# Side-chain replacements in a minibinder against a BFN domain

The binder covers a mixed surface on a BFN domain-containing protein from Methanosarcinales: a helical face bearing both greasy and hydroxyl side chains, a long loop with charged residues and accessible backbone, and a leucine-rich patch formed by a strand and the C-terminal end.

Target sequence: MDEFIPVSVKGVYVINTISGLTPMILITDEERNIMPIYVGMSEGISINLALNNEVTPRPMTHDLMVNAIEGLGARITDVFIDEIHDGTFYARLVLINNGSTLEIDARPSDCISLAIRVNASIMICRSVFESSLITEDELEGMITLDSLL

Starting binder, 94 residues: MKIKEFIEKFGDFFAYLAWYVFRKLEKKFGEETANKIWEKLNEEFFEEADKLGLKYYKDSAGKLTPDPKDERSFLELARKLFKKYVALELKRRQ

Computed backbone of the complex, before any changes:
Amino acid sequence: MDEFIPVSVKGVYVINTISGLTPMILITDEERNIMPIYVGMSEGISINLALNNEVTPRPMTHDLMVNAIEGLGARITDVFIDEIHDGTFYARLVLINNGSTLEIDARPSDCISLAIRVNASIMICRSVFESSLITEDELEGMITLDSLL
Amino acid sequence: MKIKEFIEKFGDFFAYLAWYVFRKLEKKFGEETANKIWEKLNEEFFEEADKLGLKYYKDSAGKLTPDPKDERSFLELARKLFKKYVALELKRRQ
Repeated sequence: MDEFIPVSVKGVYVINTISGLTPMILITDEERNIMPIYVGMSEGISINLALNNEVTPRPMTHDLMVNAIEGLGARITDVFIDEIHDGTFYARLVLINNGSTLEIDARPSDCISLAIRVNASIMICRSVFESSLITEDELEGMITLDSLL
Repeated sequence: MKIKEFIEKFGDFFAYLAWYVFRKLEKKFGEETANKIWEKLNEEFFEEADKLGLKYYKDSAGKLTPDPKDERSFLELARKLFKKYVALELKRRQ
């Protein structure tokens, strides 16, 4: 049975691979199971700033997107993460405007960044989450982006 | 270049990375010292990036943005220089 479950962002982490530092978002459920979502470095930094409530001197892209959406009278309510193809994750950003719902397909990293900024619900397909969990040993091999510097 | 000017001139990757580095310096040493370190660090960062052959270009909005294949290398360079300048400042304060 494919259903969506609520998750939250544990943090932005990195692991040192042969290709260099590889950033990821770790998401977790109510039972402390953890799944990684691999992201680009700029996306990881953006999410990390939002998690830390850092205010930049100018609005960055995700801040601007929130401002534009809200300035038009819409509100971000939910993000849904699923798998489109073998190993490829996709997300839907859910907006409400005047009682109407709009769903926008987007990258998981963008949707998560926006959700953090507005405290929107983040949901993931259960079967995707359960098939992508990491072990405690794998988690111990990762460091937070904040500790990297 | 001052941190605020940098953030205005550069795309999200460089601006986010710069702000992240600056805030870490500011928390460690205070605003005045962070500004002094930042100006030296920023200059050396791009000098070293050029020596390493790391690629960046102006995006459609005219802002400097890294080639995606080099993003990890830019982060590693920022980490290296951050550690260098933190060590220098700690030594200066001894």

The binder's first two helices lie against the target loop around Pro57, Arg58 and Met60. Its second helix continues past target Ile45, Ser46 and Leu49, while its fourth meets target Leu21, Met41, Leu148 and Leu149. Every structure and every effect on binding described here is computed rather than measured.

## 1. Y16E

With Y16E in place, predicted binding is much stronger than for the starting design. In the second helix, binder Tyr16 rests against target Ile45, Ser46, Leu49 and Met60 and hydrogen-bonds to Ser46. Glutamate keeps all but the Ile45 contact. Nearby, binder Trp19 gains a hydrogen bond to the backbone of target Val55 and binder Asp12 reaches target Met60, although binder Leu17 leaves Ile45. Removing the bulky ring may let the helix settle better. This candidate becomes the running best.

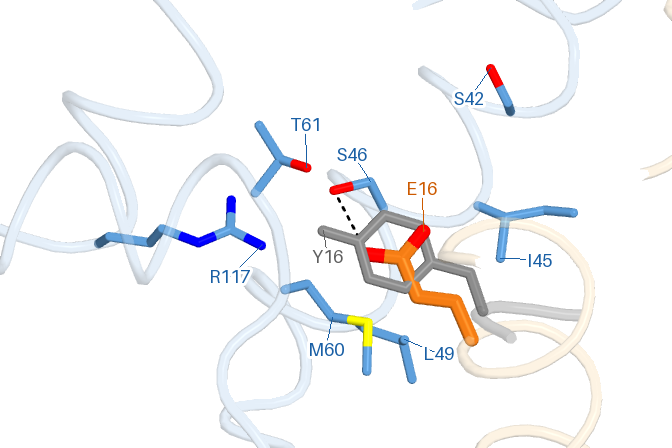
Y16E beside target Ile45, Ser46, Leu49 and Met60, with the old side chain gray, the new one orange and target residues blue. Each close-up shows one of several predicted models, with close polar atoms joined by dashes; the discussion ignores those that don't recur across predictions.

## 2. F82Y

The modelled grip of the F82Y variant neither tightens nor loosens. Either ring at this fourth-helix position leans on target Leu149, and the added hydroxyl finds no partner on the target. Phe82 stays.

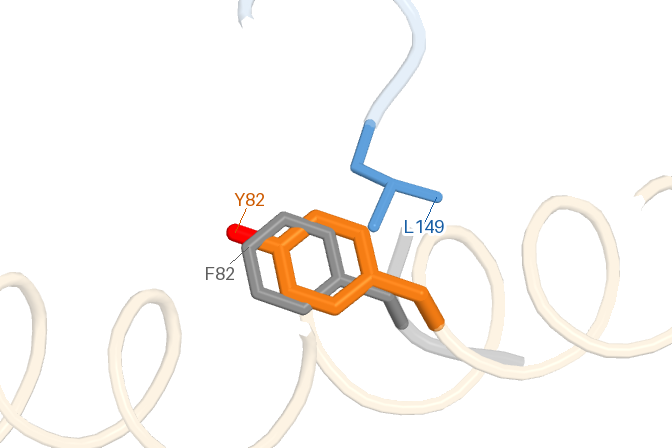
F82Y next to target Leu149.

## 3. R79L

R79L yields a binder expected to hold the target about as firmly as the running best. Binder Arg79, in the fourth helix, touches target Leu148 and Leu149 and hydrogen-bonds to the Leu148 backbone. Leucine keeps the packing without the bond, suggesting that the bond adds little net benefit. Arg79 is retained.

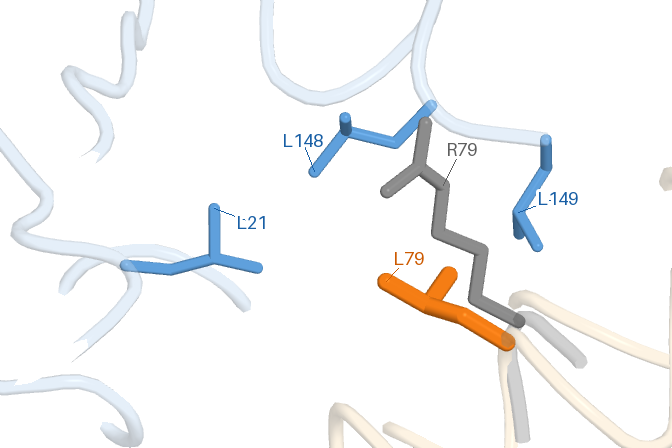
R79L with target Leu21, Leu148 and Leu149.

## 4. D12G

When it comes to D12G, computed binding gets much worse. At the start of the second helix, binder Asp12 forms a salt bridge with target Arg58, touches Met60 and hydrogen-bonds to both the backbone and side chain of Thr61. Glycine has no side chain to do this, and the candidate cannot be placed reliably on the target. Asp12, apparently an anchor, stays.

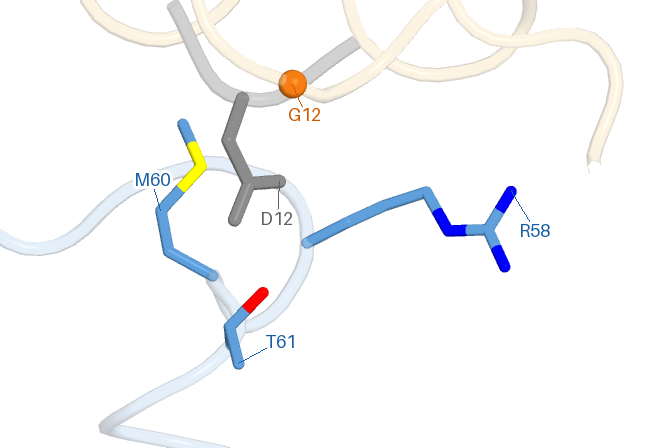
D12G with target Arg58, Met60 and Thr61.

## 5. F13Y

F13Y leaves predicted binding essentially as it is. Phenylalanine and tyrosine at this second-helix position both cover target Met41, Ser42 and Ile45, so the shared ring seems to do the work. The replacement is not carried forward.

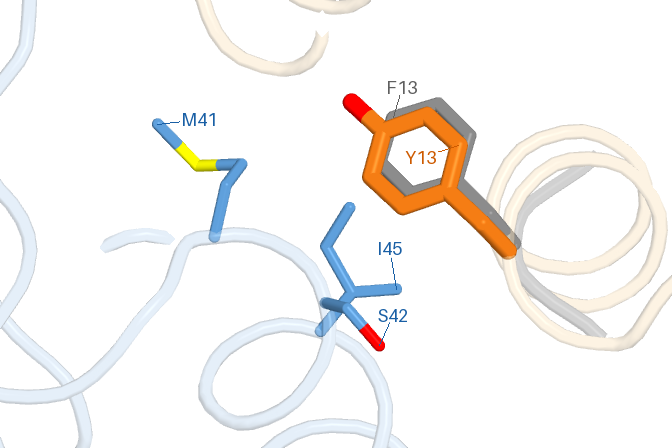
F13Y against target Met41, Ser42 and Ile45.

## 6. E76Y

For E76Y, the modelled consequence is a loss of binding. Binder Glu76 in the fourth helix touches target Leu21, as does the tyrosine, and nothing else shifts. The contacts do not explain the loss. Glu76 remains.

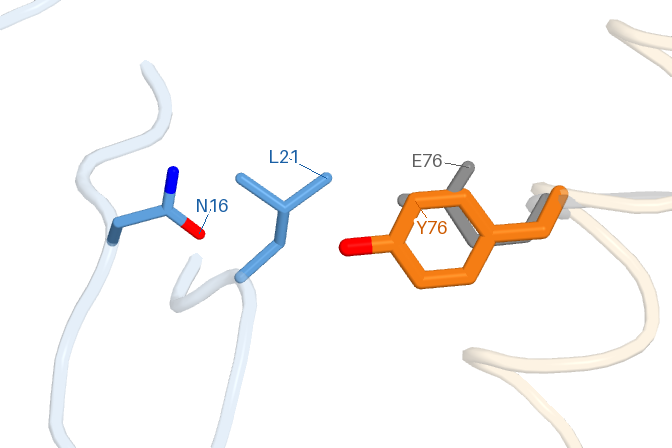
E76Y near target Asn16 and Leu21.

## 7. Y20M

With Y20M in place, binding is predicted to be stronger than for the running best. Binder Tyr20, in the second helix, contacts target Leu49, Asp146 and Leu149, with hydrogen bonds to Asp146. Methionine keeps only Leu149. Meanwhile binder Trp19 gains a hydrogen bond to target Glu54 and binder Lys24 settles against Asp146, while binder Glu16 loses its bond to target Ser46. A flexible nonpolar chain may fit here more easily than a rigid ring, even at the price of hydrogen bonds. Y20M joins the running best.

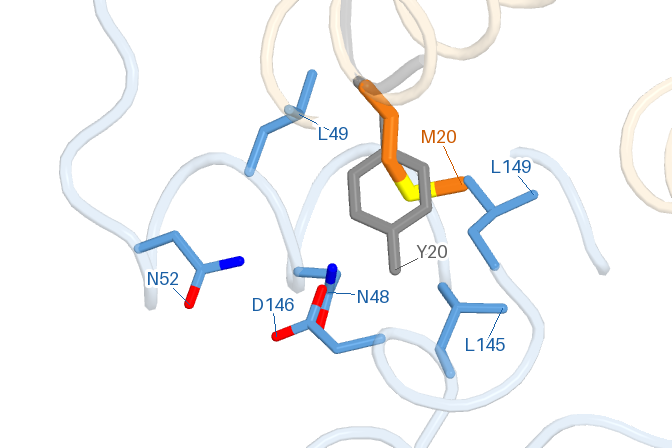
Y20M among target Leu49, Leu145, Asp146 and Leu149.

## 8. E16A

The computed grip of the E16A variant loosens. Binder Glu16 spans target Ser46, Leu49 and Met60, whereas alanine reaches only Leu49. Since tyrosine also does worse than glutamate, the site seems to want reach without aromatic bulk. Glu16 is kept.

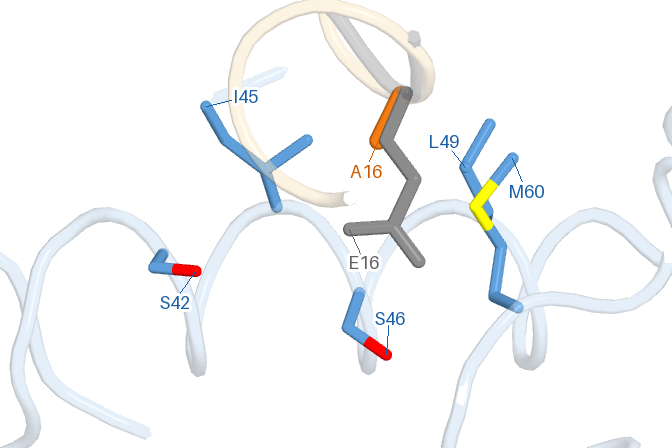
E16A facing target Ser46, Leu49 and Met60.

## 9. N42L

N42L gives a binder with about the same predicted affinity as the running best. Neither asparagine nor leucine at this position in the binder's third helix makes lasting contact with the target, which probably accounts for the indifference. The replacement is set aside.

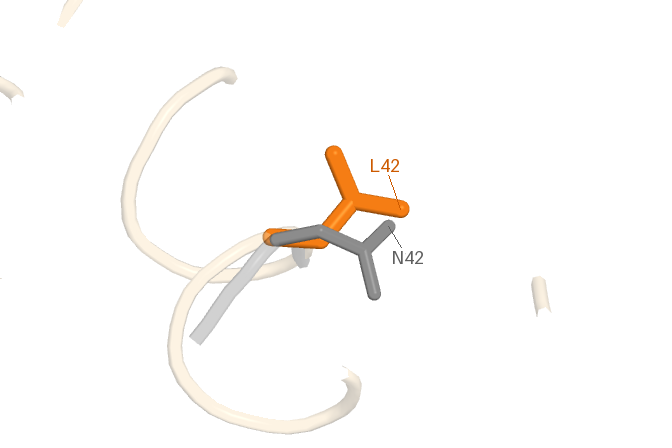
N42L in the binder, with no target residue near enough to draw.

## 10. L75R

As for L75R, modelled binding gets far worse. Binder Leu75 in the fourth helix touches target Met41. Arginine does too, and other binder residues even gain contacts, so lost packing is not an explanation. A plausible cost is burying a charge among the target's nonpolar side chains. The running best keeps Leu75.

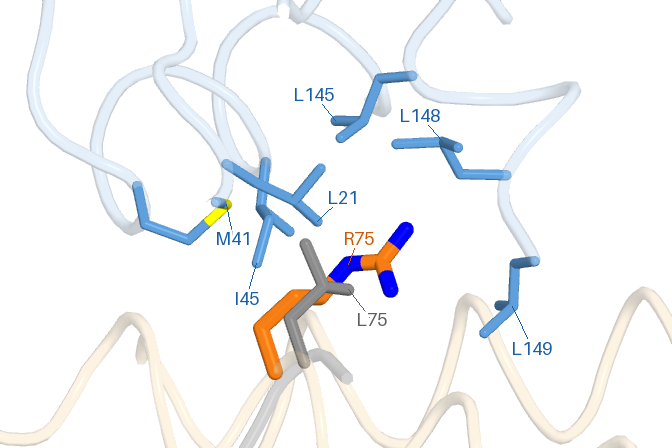
L75R amid target Leu21, Met41, Ile45, Leu145, Leu148 and Leu149.

## 11. D12M

D12M greatly weakens predicted binding. Methionine touches target Thr61 but gives up the aspartate's hydrogen bonds to it, along with the Arg58 salt bridge and Met60 contact. New contacts farther along the helix apparently cannot compensate, and Asp12 stays.

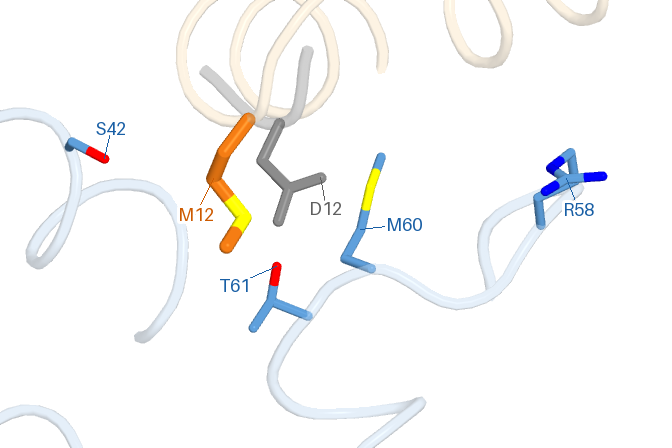
D12M near target Ser42, Arg58, Met60 and Thr61.

## 12. D12Y

The computed consequence of D12Y is a large loss of binding. Tyrosine lies against target Met60 and Thr61 with none of the aspartate's polar bonds. Glycine, methionine and tyrosine all fare badly, which points to a need for a compact hydrogen-bond acceptor. Asp12 is again retained.

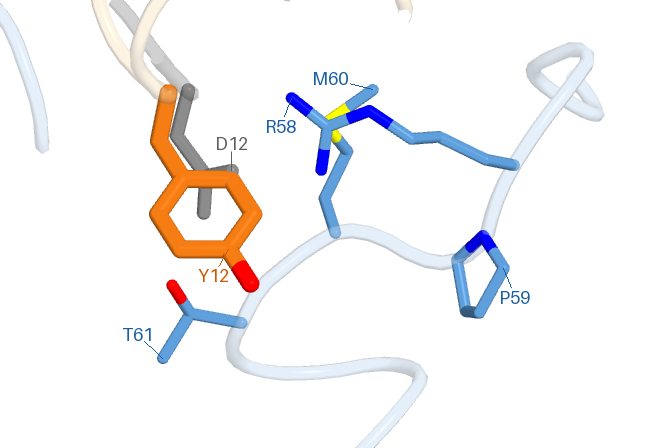
D12Y along target Arg58, Pro59, Met60 and Thr61.

## 13. F82N

With F82N in place, expected binding is about the same as for the running best. The ring's packing on target Leu149 is exchanged for a hydrogen bond to that residue's backbone. Taken with F82Y, this suggests a tolerant position. Phe82 stays.

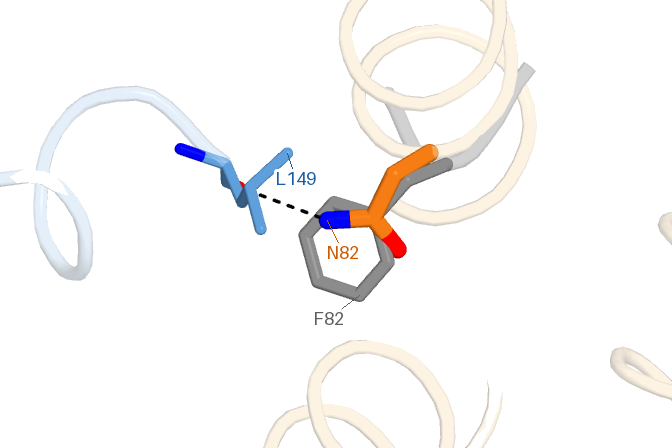
F82N beside target Leu149.

## 14. F10S

The predicted grip of the F10S variant tightens. Binder residue 10, in the loop between the first two helices, hydrogen-bonds to target Arg58 through its backbone with either side chain. Elsewhere, binder Glu16 regains its bond to target Ser46, and binder Trp19 packs against target Val55 while losing its bond to Glu54. The benefit may be indirect, with serine letting the loop sit differently. Binder Asp12 also loses its salt bridge to Arg58, hinting that its bonds to target Thr61 matter more. F10S is carried forward.

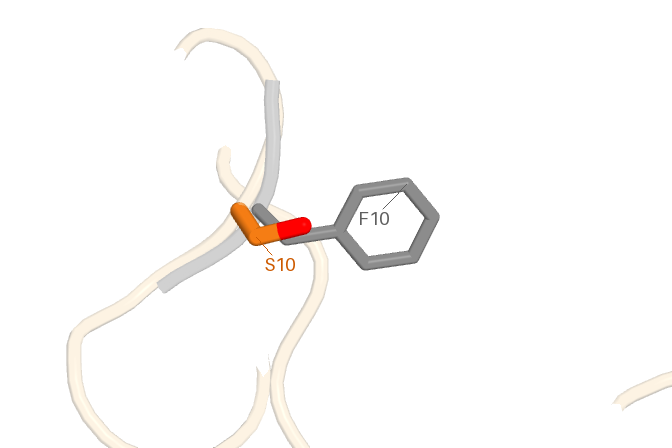
F10S in the binder, with no target residue close enough to show.

## 15. K27D

K27D yields a binder modelled to grip about as firmly as the running best. Binder Lys27, late in the second helix, pairs with target Glu54, while aspartate makes no stable contact. That salt bridge seems dispensable, perhaps because binder Arg23 also pairs with Glu54. Lys27 remains.

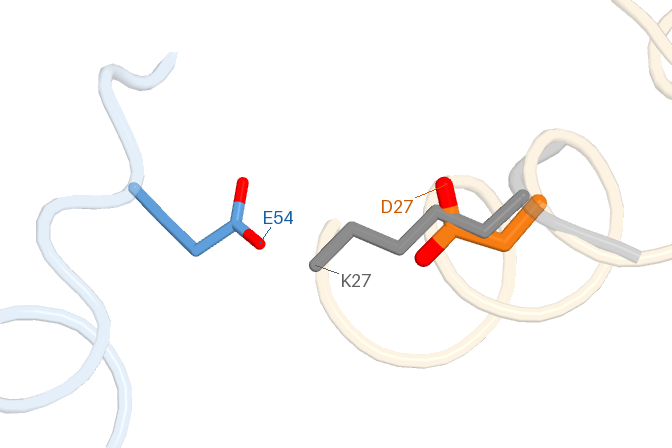
K27D and target Glu54.

## 16. R23K

In the case of R23K, predicted binding stays about where it was. Lysine at this second-helix position still touches target Glu54 but lacks the arginine's salt bridge. Either bridge to Glu54 thus appears expendable alone, though losing both is untested. Arg23 is kept.

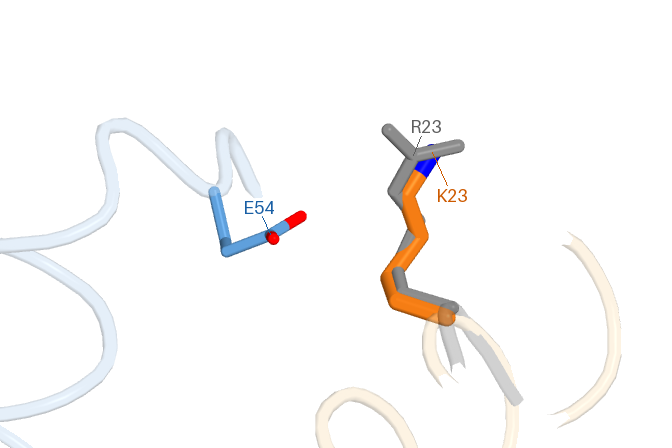
R23K alongside target Glu54.

## 17. L75F

L75F strengthens computed binding. Where binder Leu75 reaches only target Met41, phenylalanine also meets Leu21, Ile45, Leu145 and Leu148. The larger ring appears to fill a hydrophobic pocket, a reading consistent with arginine's poor showing here. The replacement enters the running best.

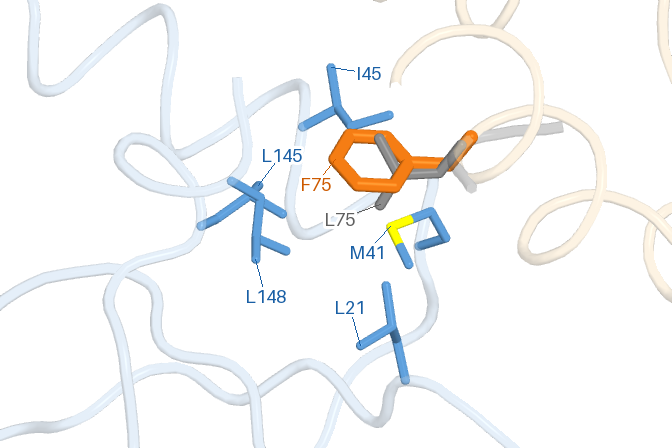
L75F among target Leu21, Met41, Ile45, Leu145 and Leu148.

## 18. G11E

G11E makes no appreciable difference to predicted binding. This binder loop position only grazes target Arg58 as either glycine or glutamate. Binder Asp12 recovers its salt bridge to Arg58, while binder Trp19 loses its packing on target Val55 and binder Glu71 its bond to the backbone of target Ser42. These shifts may cancel. Gly11 stays.

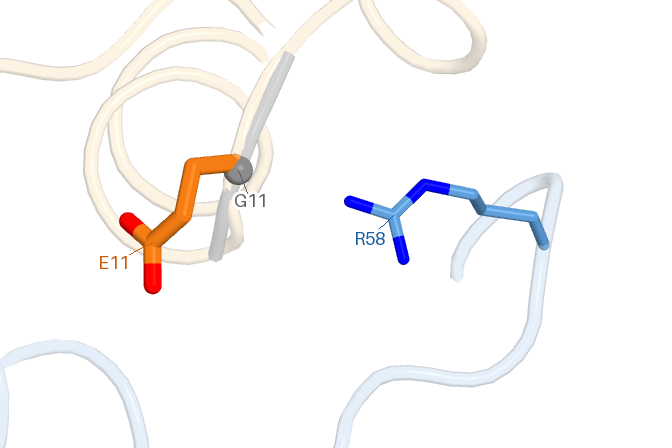
G11E near target Arg58.

## The final design and what the target wants

The best design overall carries Y16E+Y20M+F10S+L75F. It is predicted to bind far better than the start, with a confidently modelled interface.

Final sequence: MKIKEFIEKSGDFFAELAWMVFRKLEKKFGEETANKIWEKLNEEFFEEADKLGLKYYKDSAGKLTPDPKDERSFFELARKLFKKYVALELKRRQ

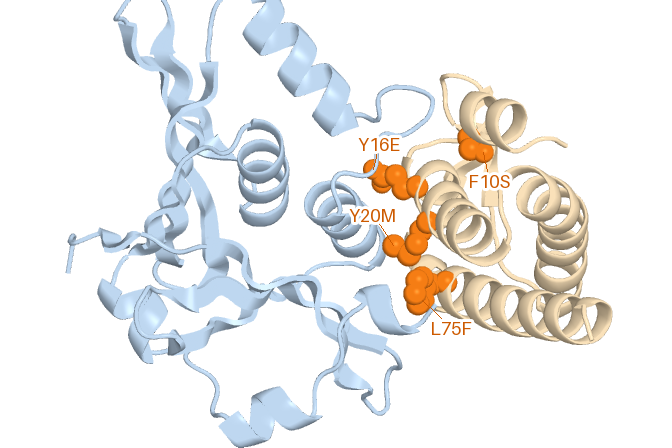
The whole final complex, with the target pale blue, the binder pale orange and the side chains of Ser10, Glu16, Met20 and Phe75 as orange spheres.

The predictions favor a precise polar anchor combined with well-fitted hydrophobic packing. Binder position 12 wants aspartate, hydrogen-bonded to target Thr61, and position 75 wants a large nonpolar ring in the pocket around target Met41. Of the residues tried, glutamate suits position 16, stretching across target Ser46, Leu49 and Met60. Methionine is preferred to tyrosine at 20, and serine to phenylalanine at loop position 10. Binder Phe13 and Trp19 supply further aromatic packing, while positions 23, 27, 79 and 82 tolerate the single replacements tested.

The predictions argue most strongly against replacing binder Asp12 with glycine or a bulky uncharged residue, placing arginine at 75, or having tyrosine at 16. They also disfavor alanine at 16 and tyrosine at 76.